The target is a YggU-like protein from the fungus Plenodomus, and the sequence used here may be just one domain of it.

Target sequence: MSFTAKLTPAIRSVRGSWHLHCHVKPGVDSSRNGISAVTEDAVKVCVAAQAKGGEANDAVLHVIRCALKARRDDVTIVRGLQSRVKIVAVSSLELGDIPTNSGVQRVKRSLLSASCTY

The binder is an antibody Fv with a heavy chain (HC) and a light chain (LC), each numbered sequentially.

Starting design: VH: DVQLQESGPSLVKPSQTLSLTCSVTGDSRKVAGVSWIRKFPGNRLEYMGYVSRSGYTSYNPSLKSRISITRDTSKNQYYLDLNSVTTEDTATYYCANDHLDYWGQGTLVTVSA VL: DIVLTQSPATLSVTPGNSVSLSCRASQSVSDLLHWYQQKSHESPRLLIKYADERNSGIPSRFSGSGSGTDFTLSINSVETEDFGMYFCQQDNDEVLTFGGGTKLEIK

Backbone model:
């Protein structure tokens, strides 16, 4: 895994959907499952699932769906299927008419206030 | 999986409205929206705009006064209307999904008197 | 609008040799740069997303690199099925733009 010197924002509006730049820590104790932080450049996600067989990917998608109250088909990994640094795209959030900075803060609040566990 | 297909007239006269349909089949519930892209003679590609399944639209500013992209979610169809066409609008028109990883086969539209 | 300049415009290569295609952006697009292949009479096919990640089903002979303004698509050991047009596309701005393309042709 490599990082660029210039990082994209953690939450980015993309044509009416939202791209979340997730940094995933797999294999944590189940009590730590969920979103641990949202920084300027990362949504930090802890999952109990191990980083193999796609189990961590499914756990990340579940955490995000739960936090944002999104449908299964509306949350996908668009980058980093084999990486702990992922871009997760979330469509269907009804934020498309809101100014970008207001929408980013609403998404950030939803992610930070989530207490979603399995 | 998902298939997209463009349909509509292949010949349009100047000053008329070019109207095309993109039909989405297969697992269409995984298509969050449709983009329209055109390829001019000489291989220049231009992104025209996007409509989401929920109705959000975004248009290329160069086309904003002439373009309308709409949808009918019950038919899984997405529509492009381009008003007041000129010969400079002659191009192959494509529809694609929100991630631009599924594309229709394209339809050539010629604008000629 | 962000202008993407592709070079060379045409690249002639004997199958089996390796090539590199250049895409330069007029301003930084970070890593939000994608590569497409378009063969004659076909629609564009997404090859590389986010500068360096191969799309599903893309052969390992295709690779991408770069960030900011300078990007490269590399094809190791070109095969006859690889001839056609190659386009870069940026997604850093609300107005998506494509490069002018590079034609890869048989020598």
């Amino acid at each position: 895994m490599s990082f660029t010197a210039k990082l994209t924002p953690a939450i980015r509006s993309v044509r009416g959907s939202w791209h979340l730049h997730c940094h995933v820590k797999p294999g944590v104790d189940s009590s730590r499952n969920g979103i641990s932080a949202v920084t300027e450049d990362a949504v930090k996600v802890c999952v109990a699932a191990q980083a193999k067989g796609g189990e961590a990917n499914d756990a990340v998608l579940h955490v995000i769906r739960c936090a944002l109250k999104a449908r299964r088909d509306d949350v996908t990994i668009v980058r980093g299927l084999q990486s702990r640094v992922k871009i997760v795209a979330v469509s269907s959030l009804e934020l498309g008419d809101i100014p970008t900075n207001s929408g980013v803060q609403r998404v950030k609040r939803s992610l930070l206030s989530a207490s979603c566990t399995y | 999986d998902v298939q997209l297909q463009e349909s509509g007239p292949s010949l349009v006269k100047p000053s008329q409205t070019l109207s095309l349909t993109c039909s989405v089949t297969g697992d269409s519930r995984k298509v969050a929206g449709v983009s329209w892209i055109r390829k001019f003679p000489g291989n220049r590609l231009e992104y025209m705009g996007y409509v989401s399944r929920s109705g959000y639209t975004s248009y290329n500013p160069s086309l904003k006064s002439r373009i309308s992209i709409t949808r009918d979610t019950s038919k899984n169809q997405y529509y492009l209307d381009l008003n007041s066409v000129t010969t400079e609008d002659t191009a192959t028109y494509y529809c694609a999904n929100d991630h631009l990883d599924y594309w229709g086969q394209g339809t050539l539209v010629t604008v000629s008197a | 609008d962000i202008v993407l300049t592709q070079s060379p415009a045409t690249l002639s290569v004997t199958p089996g040799n390796s090539v590199s295609l250049s895409c330069r952006a007029s301003q930084s697009v970070s890593d939000l740069l994608h590569w497409y292949q378009q063969k004659s009479h076909e629609s564009p096919r997404l090859l590389i997303k986010y500068a360096d990640e191969r799309n599903s089903g893309i052969p390992s002979r295709f690779s991408g690199s770069g960030s900011g303004t300078d990007f490269t698509l590399s094809i190791n050991s070109v095969e006859t099925e690889d001839f056609g047009m190659y386009f870069c596309q940026q997604d850093n701005d609300e107005v998506l733009t494509f490069g002018g393309g590079t034609k890869l042709e048989i020598k």

Its site spans several strands and loops of the target, where arginines R12, R15 and R79 lie alongside the nonpolar V78 and I87. Residues marked HC or LC are the binder's, and unmarked ones are the target's. All structures and binding outcomes here come from computation, with none measured at the bench.

## LC 30 and 52

How would LC S30→Q + LC D52→W change the interaction with the target? It is predicted to weaken it greatly. LC S30, in CDR-L1, only grazes T8, while LC D52, in CDR-L2, forms a salt bridge with R79. The variant has no reliable pose, so its contacts are unknown. Trading the carboxylate for a bulky ring is a plausible cause, but the two changes cannot be separated.

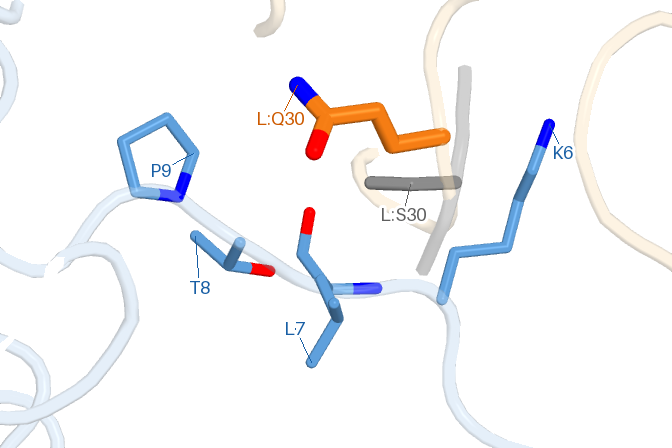
LC S30→Q near target K6, L7, T8 and P9, with the old side chain gray, the new one orange and target residues blue. In every panel, a dashed line is a polar contact in that particular model; the text goes by what most predictions agree on, which may be fewer bonds.

## LC 91 and 96

Is the LC D91→N + LC L96→W variant predicted to strengthen or weaken binding? To weaken it sharply. In CDR-L3, LC D91 makes a backbone hydrogen bond with R12 and a salt bridge with R15, and LC L96 rests against R15. No dependable pose emerges for the variant. Asparagine removes the charge and tryptophan may crowd the arginine, so either could be responsible.

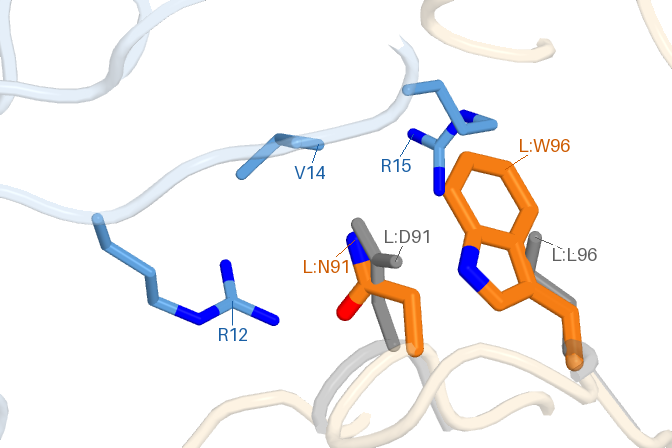
LC D91→N + LC L96→W laid onto the earlier design's pose, with target R12, V14 and R15.

## HC 99 and LC 49

Does the modelled binder hold the target better with HC H99→V + LC K49→P? No, far worse. HC H99, in CDR-H3, lies against V78, and the framework residue LC K49 hydrogen-bonds to the V78 backbone. The variant cannot be placed with confidence. Valine has less reach than histidine, and proline cannot donate lysine's hydrogen bond, so both changes may loosen the hold on V78.

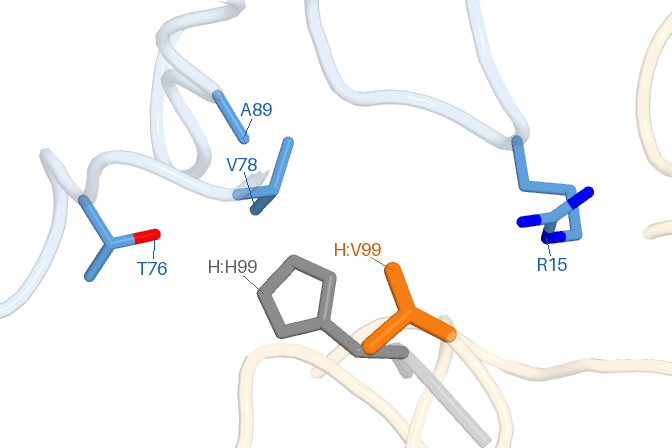
HC H99→V laid onto the earlier design's pose, with target R15, T76, V78 and A89.

## LC 53

Does LC E53→D reduce the binder's predicted affinity? Yes, severely. LC E53, in CDR-L2, leans on R79 and hydrogen-bonds to the backbone of G80. Aspartate keeps the charge and is only one carbon shorter, yet the pose becomes uncertain. The old contacts do not readily explain so large an effect.

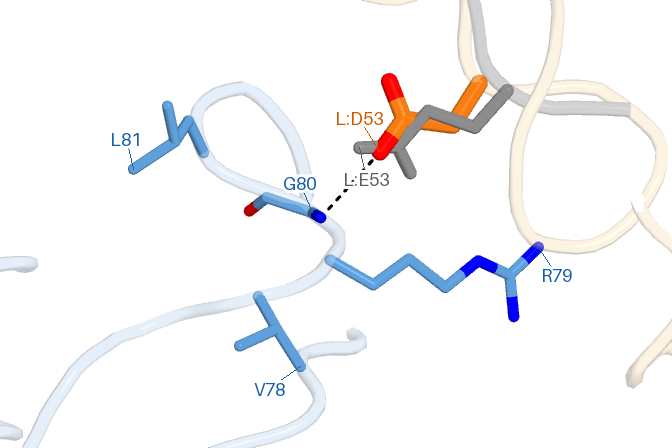
LC E53→D beside target V78, R79, G80 and L81.

## HC 30

Is the HC K30→Y variant expected to gain or lose affinity? It loses a great deal. HC K30, in CDR-H1, merely brushes D73, and the tyrosine version yields no trustworthy pose. Some attraction between opposite charges may be lost, but such faint contact leaves the result largely unexplained.

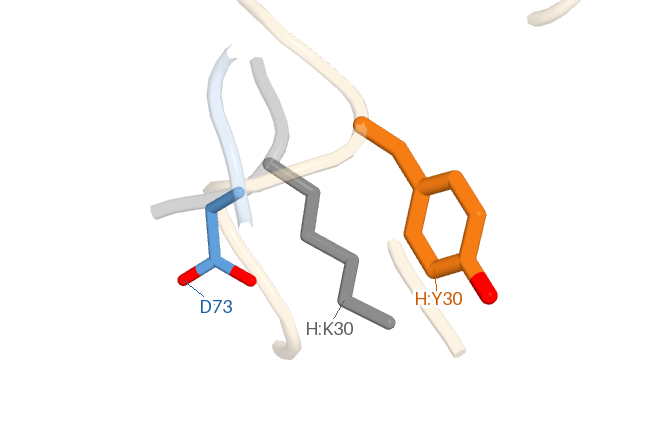
HC K30→Y laid onto the earlier design's pose, near target D73.

## LC 32 and 50

What would LC L32→N + LC Y50→W do to the interaction? It would weaken it greatly, according to the prediction. LC L32, in CDR-L1, sits against T8 and R12. LC Y50, in CDR-L2, nestles against V78, R79 and I87 and makes a backbone hydrogen bond with R79. The variant has no settled pose. Asparagine offers less nonpolar surface and tryptophan needs more room, and either might spoil the fit.

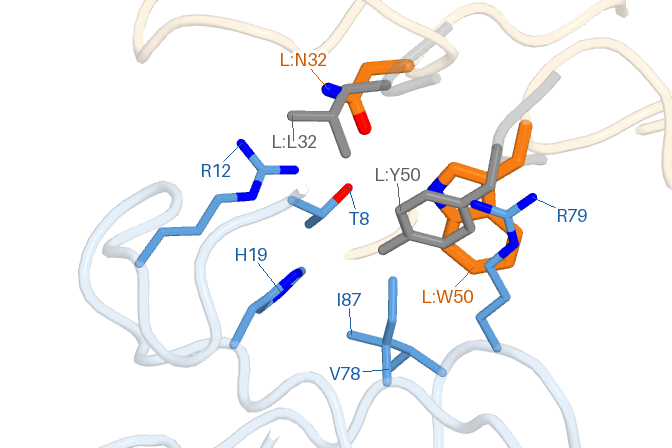
LC L32→N + LC Y50→W among target T8, R12, H19, V78, R79 and I87.

## LC 50 and 52

Is LC Y50→W + LC D52→Q predicted to strengthen or weaken binding? To weaken it sharply, leaving the pose in doubt. Both original residues engage R79, the tyrosine through packing and a backbone hydrogen bond, the aspartate through a salt bridge that neutral glutamine cannot make. The larger ring and the lost charge each recur from an earlier variant, but neither has been tested alone.

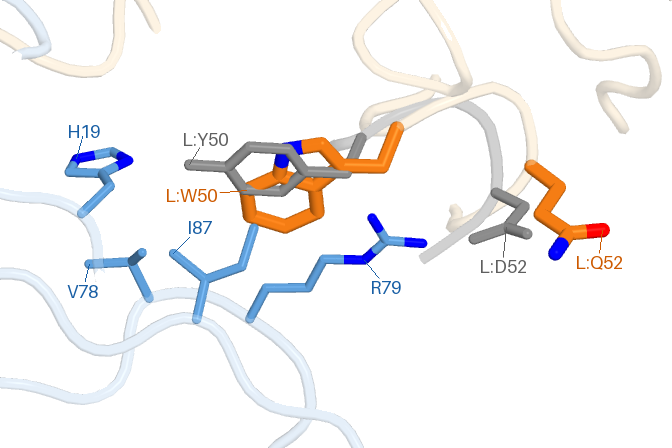
LC Y50→W + LC D52→Q beside target H19, V78, R79 and I87.

## LC 53

Is the binder expected to bind better with LC E53→R? No, much worse. The glutamate that meets R79 and the G80 backbone becomes a long, positive side chain, and no credible pose results. Repulsion from R79 could contribute, though charge cannot be the whole story, since aspartate also fares badly in this design.

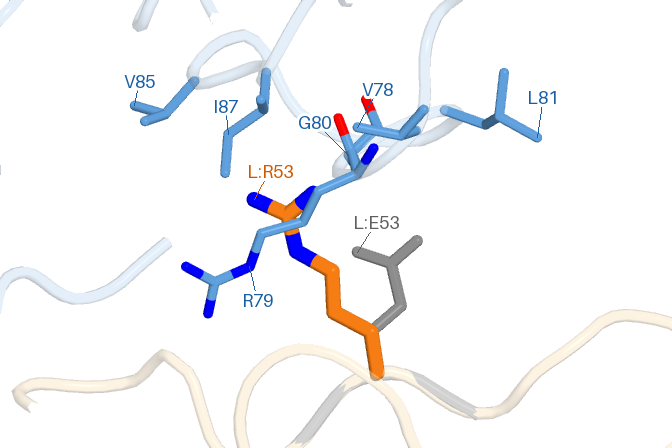
LC E53→R laid onto the earlier design's pose, with target V78, R79, G80, L81, V85 and I87.

## LC 49

Does LC K49→R lower the computed affinity? Yes, by a wide margin. Arginine keeps the positive charge, but its broad, flat tip may not fit where lysine's compact amine meets the V78 backbone. With no reliable pose to inspect, that remains an inference. It does agree with the proline variant, which also removes this lysine.

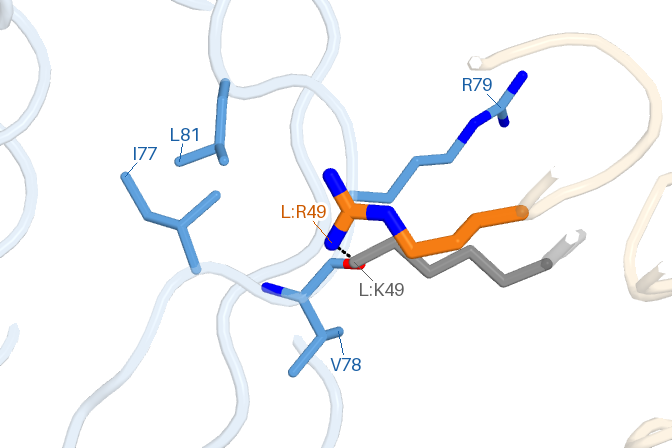
LC K49→R near target I77, V78, R79 and L81.

## LC 32

Does the LC L32→Q variant gain or lose affinity in the prediction? It loses heavily. Leucine's branched, nonpolar end lies against T8 and R12, whereas the glutamine variant cannot be positioned with any certainty. Both amides tried here accompany large losses, and this one acts alone, which suggests that the spot prefers a hydrophobic side chain.

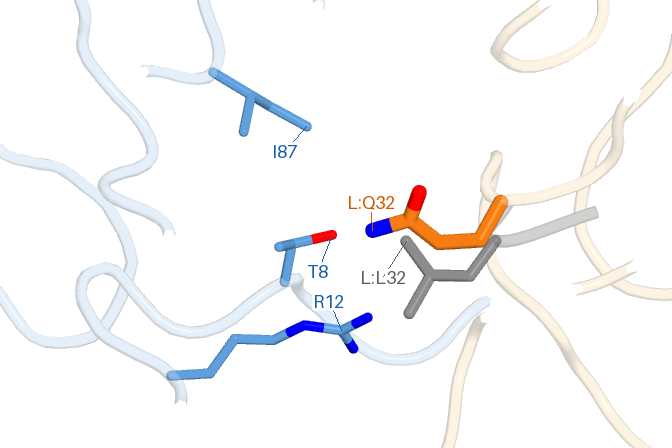
LC L32→Q beside target T8, R12 and I87.

## LC 53

How would LC E53→T alter the modelled interaction? It would weaken it greatly, again without a dependable pose. Threonine is short, branched and neutral, and may not reach R79 and G80 as glutamate does. Since acidic, basic and neutral replacements all fare poorly, the starting pose may simply tolerate little disturbance here.

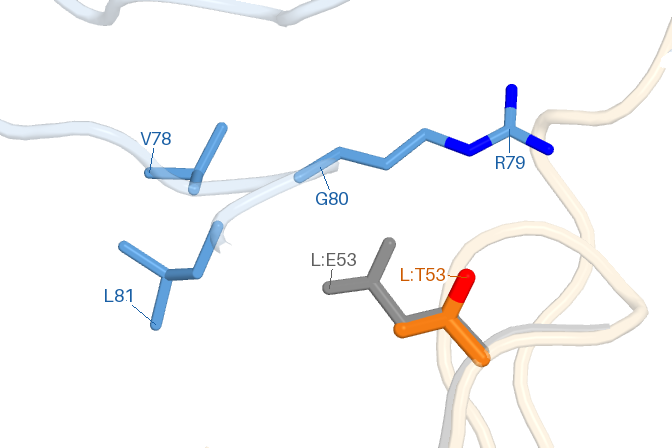
LC E53→T laid onto the earlier design's pose, with target V78, R79, G80 and L81.

## HC 50 and LC 53

Is the HC Y50→W + LC E53→W variant predicted to bind more strongly or more weakly? Far more weakly. HC Y50, in CDR-H2, lies against R15, while LC E53 serves R79 and G80. With both enlarged to tryptophan, the pose is unresolved. Other changes at LC 53 cause large losses on their own, so this says little about tryptophan at HC 50.

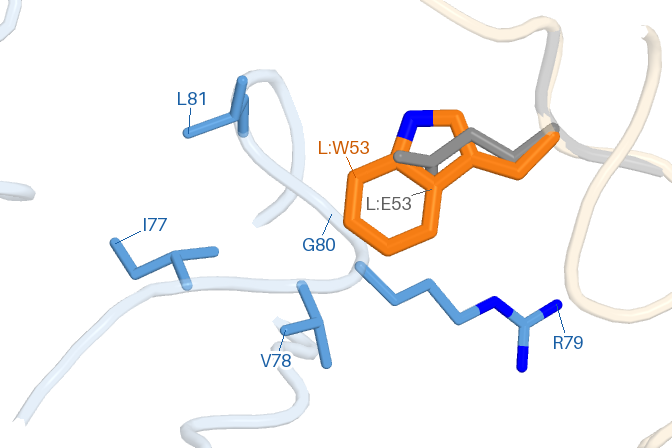
LC E53→W laid onto the earlier design's pose, with target I77, V78, R79, G80 and L81.

## HC 52 and 56

Does the binder bind better, as modelled, with HC S52→T + HC Y56→T? Yes, better, and this variant becomes the best design so far. In CDR-H2, HC S52 has no consistent contact, whereas HC T52 packs against G16 and D97 and hydrogen-bonds to D97. HC Y56 rests on R15 and G16, and its replacement hydrogen-bonds to D97 instead.

The surroundings shift too. HC S54 gains a hydrogen bond to D97, HC A32 meets G16, and HC D98 meets R15. HC R53 gives up a salt bridge with D74 but escapes the like charge of R71, and HC H99 leaves V78. Small hydroxyl side chains gathering around a carboxylate plausibly explain the gain, though neither change can be credited alone.

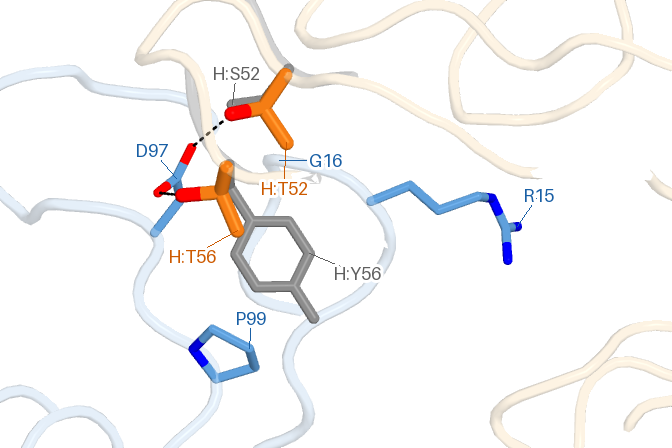
HC S52→T + HC Y56→T with target R15, G16, D97 and P99, the old binder laid onto the new pose.

## LC 53

With both threonines in place, does LC E53→D reduce the predicted affinity? No, it leaves it about the same, and glutamate is kept. Aspartate still lies against R79 and hydrogen-bonds to the G80 backbone, so the shorter acid can do the job. The same change is very costly in the starting design, which suggests that the new HC contacts steady a fragile pose. Other early losses may partly reflect that fragility too.

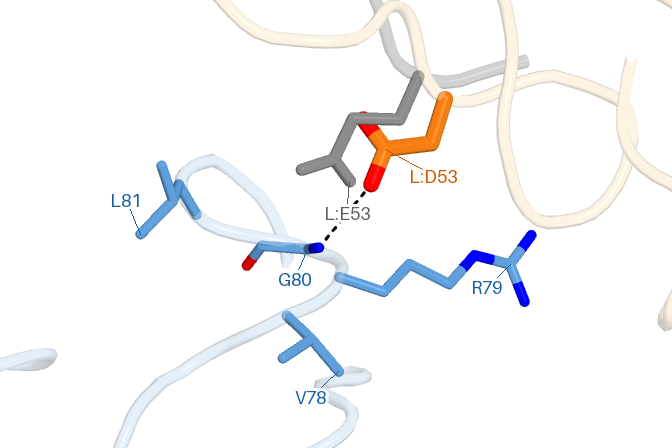
LC E53→D next to target V78, R79, G80 and L81.

## HC 32 and 54

Is HC A32→L + HC S54→N expected to gain or lose affinity? It loses affinity and is set aside. In CDR-H1, HC A32 fits against G16, but leucine contacts S91 instead. HC S54 hydrogen-bonds to D97, whereas asparagine only skims L93, G96 and D97. HC T52 also loses its hold on D97, and HC D98 its hydrogen bond to S17. One or both larger side chains probably push these loops out of register.

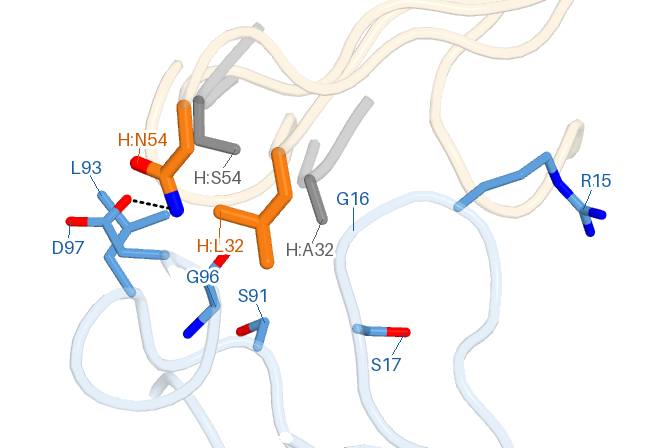
HC A32→L + HC S54→N among target R15, G16, S17, S91, L93, G96 and D97.

## HC 33

How would HC G33→S change the interaction? It is predicted to strengthen it, and the change joins the two threonines in the best design so far. Glycine, in CDR-H1, hardly reaches R15. Serine packs against that arginine and hydrogen-bonds to its backbone. It appears small enough to fill the gap while supplying a polar partner for the target's main chain.

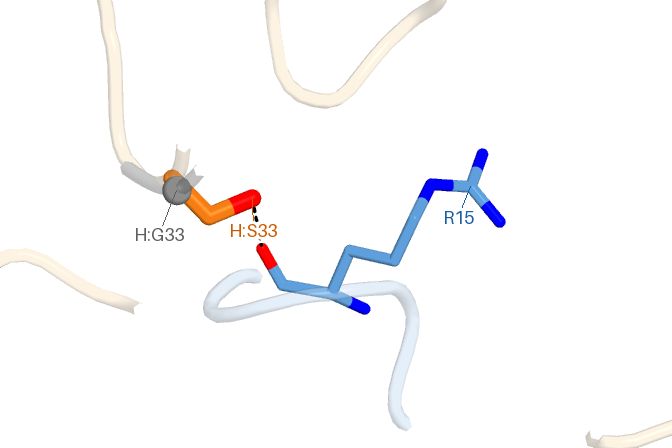
HC G33→S beside target R15.

## LC 31

Is the LC D31→Q variant predicted to strengthen or weaken binding? Neither, as it stays about the same, and aspartate is retained. The salt bridge from this CDR-L1 position to R79 becomes a hydrogen bond. A neutral partner seems sufficient here, perhaps because LC D52 and LC E53 still supply negative charge nearby.

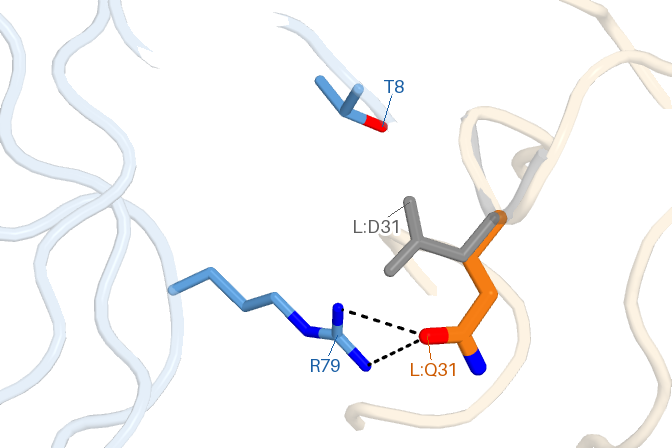
LC D31→Q near target T8 and R79.

## What the target wants

The best design overall carries HC G33→S + HC S52→T + HC Y56→T. It has a confidently modelled interface and is predicted to bind far better than the starting design.

Final design: VH: DVQLQESGPSLVKPSQTLSLTCSVTGDSRKVASVSWIRKFPGNRLEYMGYVTRSGTTSYNPSLKSRISITRDTSKNQYYLDLNSVTTEDTATYYCANDHLDYWGQGTLVTVSA VL: DIVLTQSPATLSVTPGNSVSLSCRASQSVSDLLHWYQQKSHESPRLLIKYADERNSGIPSRFSGSGSGTDFTLSINSVETEDFGMYFCQQDNDEVLTFGGGTKLEIK

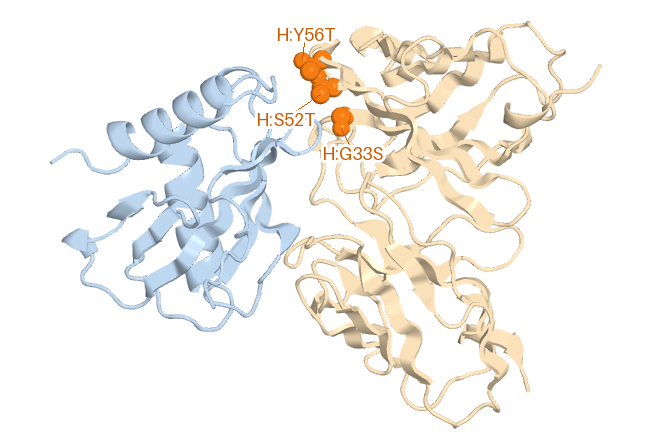
The whole final complex, with the target pale blue, the binder pale orange and side chains that differ from the start as orange spheres.

The predictions favor small side chains around R15, G16 and D97. Hydroxyls at HC 52, 54 and 56 hydrogen-bond to D97, alanine at HC 32 fits against G16, and serine at HC 33 reaches the R15 backbone. Enlarging HC 32 and 54 together is disfavored.

They also favor acids and packing surfaces around the target's arginines. In the final design, LC D91 forms salt bridges with R12 and R15, HC Y50 lies against R15, and LC L32 against R12. LC Y50 covers V78, R79 and I87, with LC K49 bonding to the V78 backbone and HC H99 back against V78. LC D52 pairs with R79, while LC 53 accepts either acid once the threonines are present, and LC 31 tolerates glutamine.

The predictions argue against an amide at LC 32, arginine at LC 49, arginine or threonine at LC 53, and tyrosine at HC 30. Tryptophan fares poorly wherever it is tried, though always alongside another change. These cautions come from the apparently fragile starting design, so they may soften in a better-anchored binder.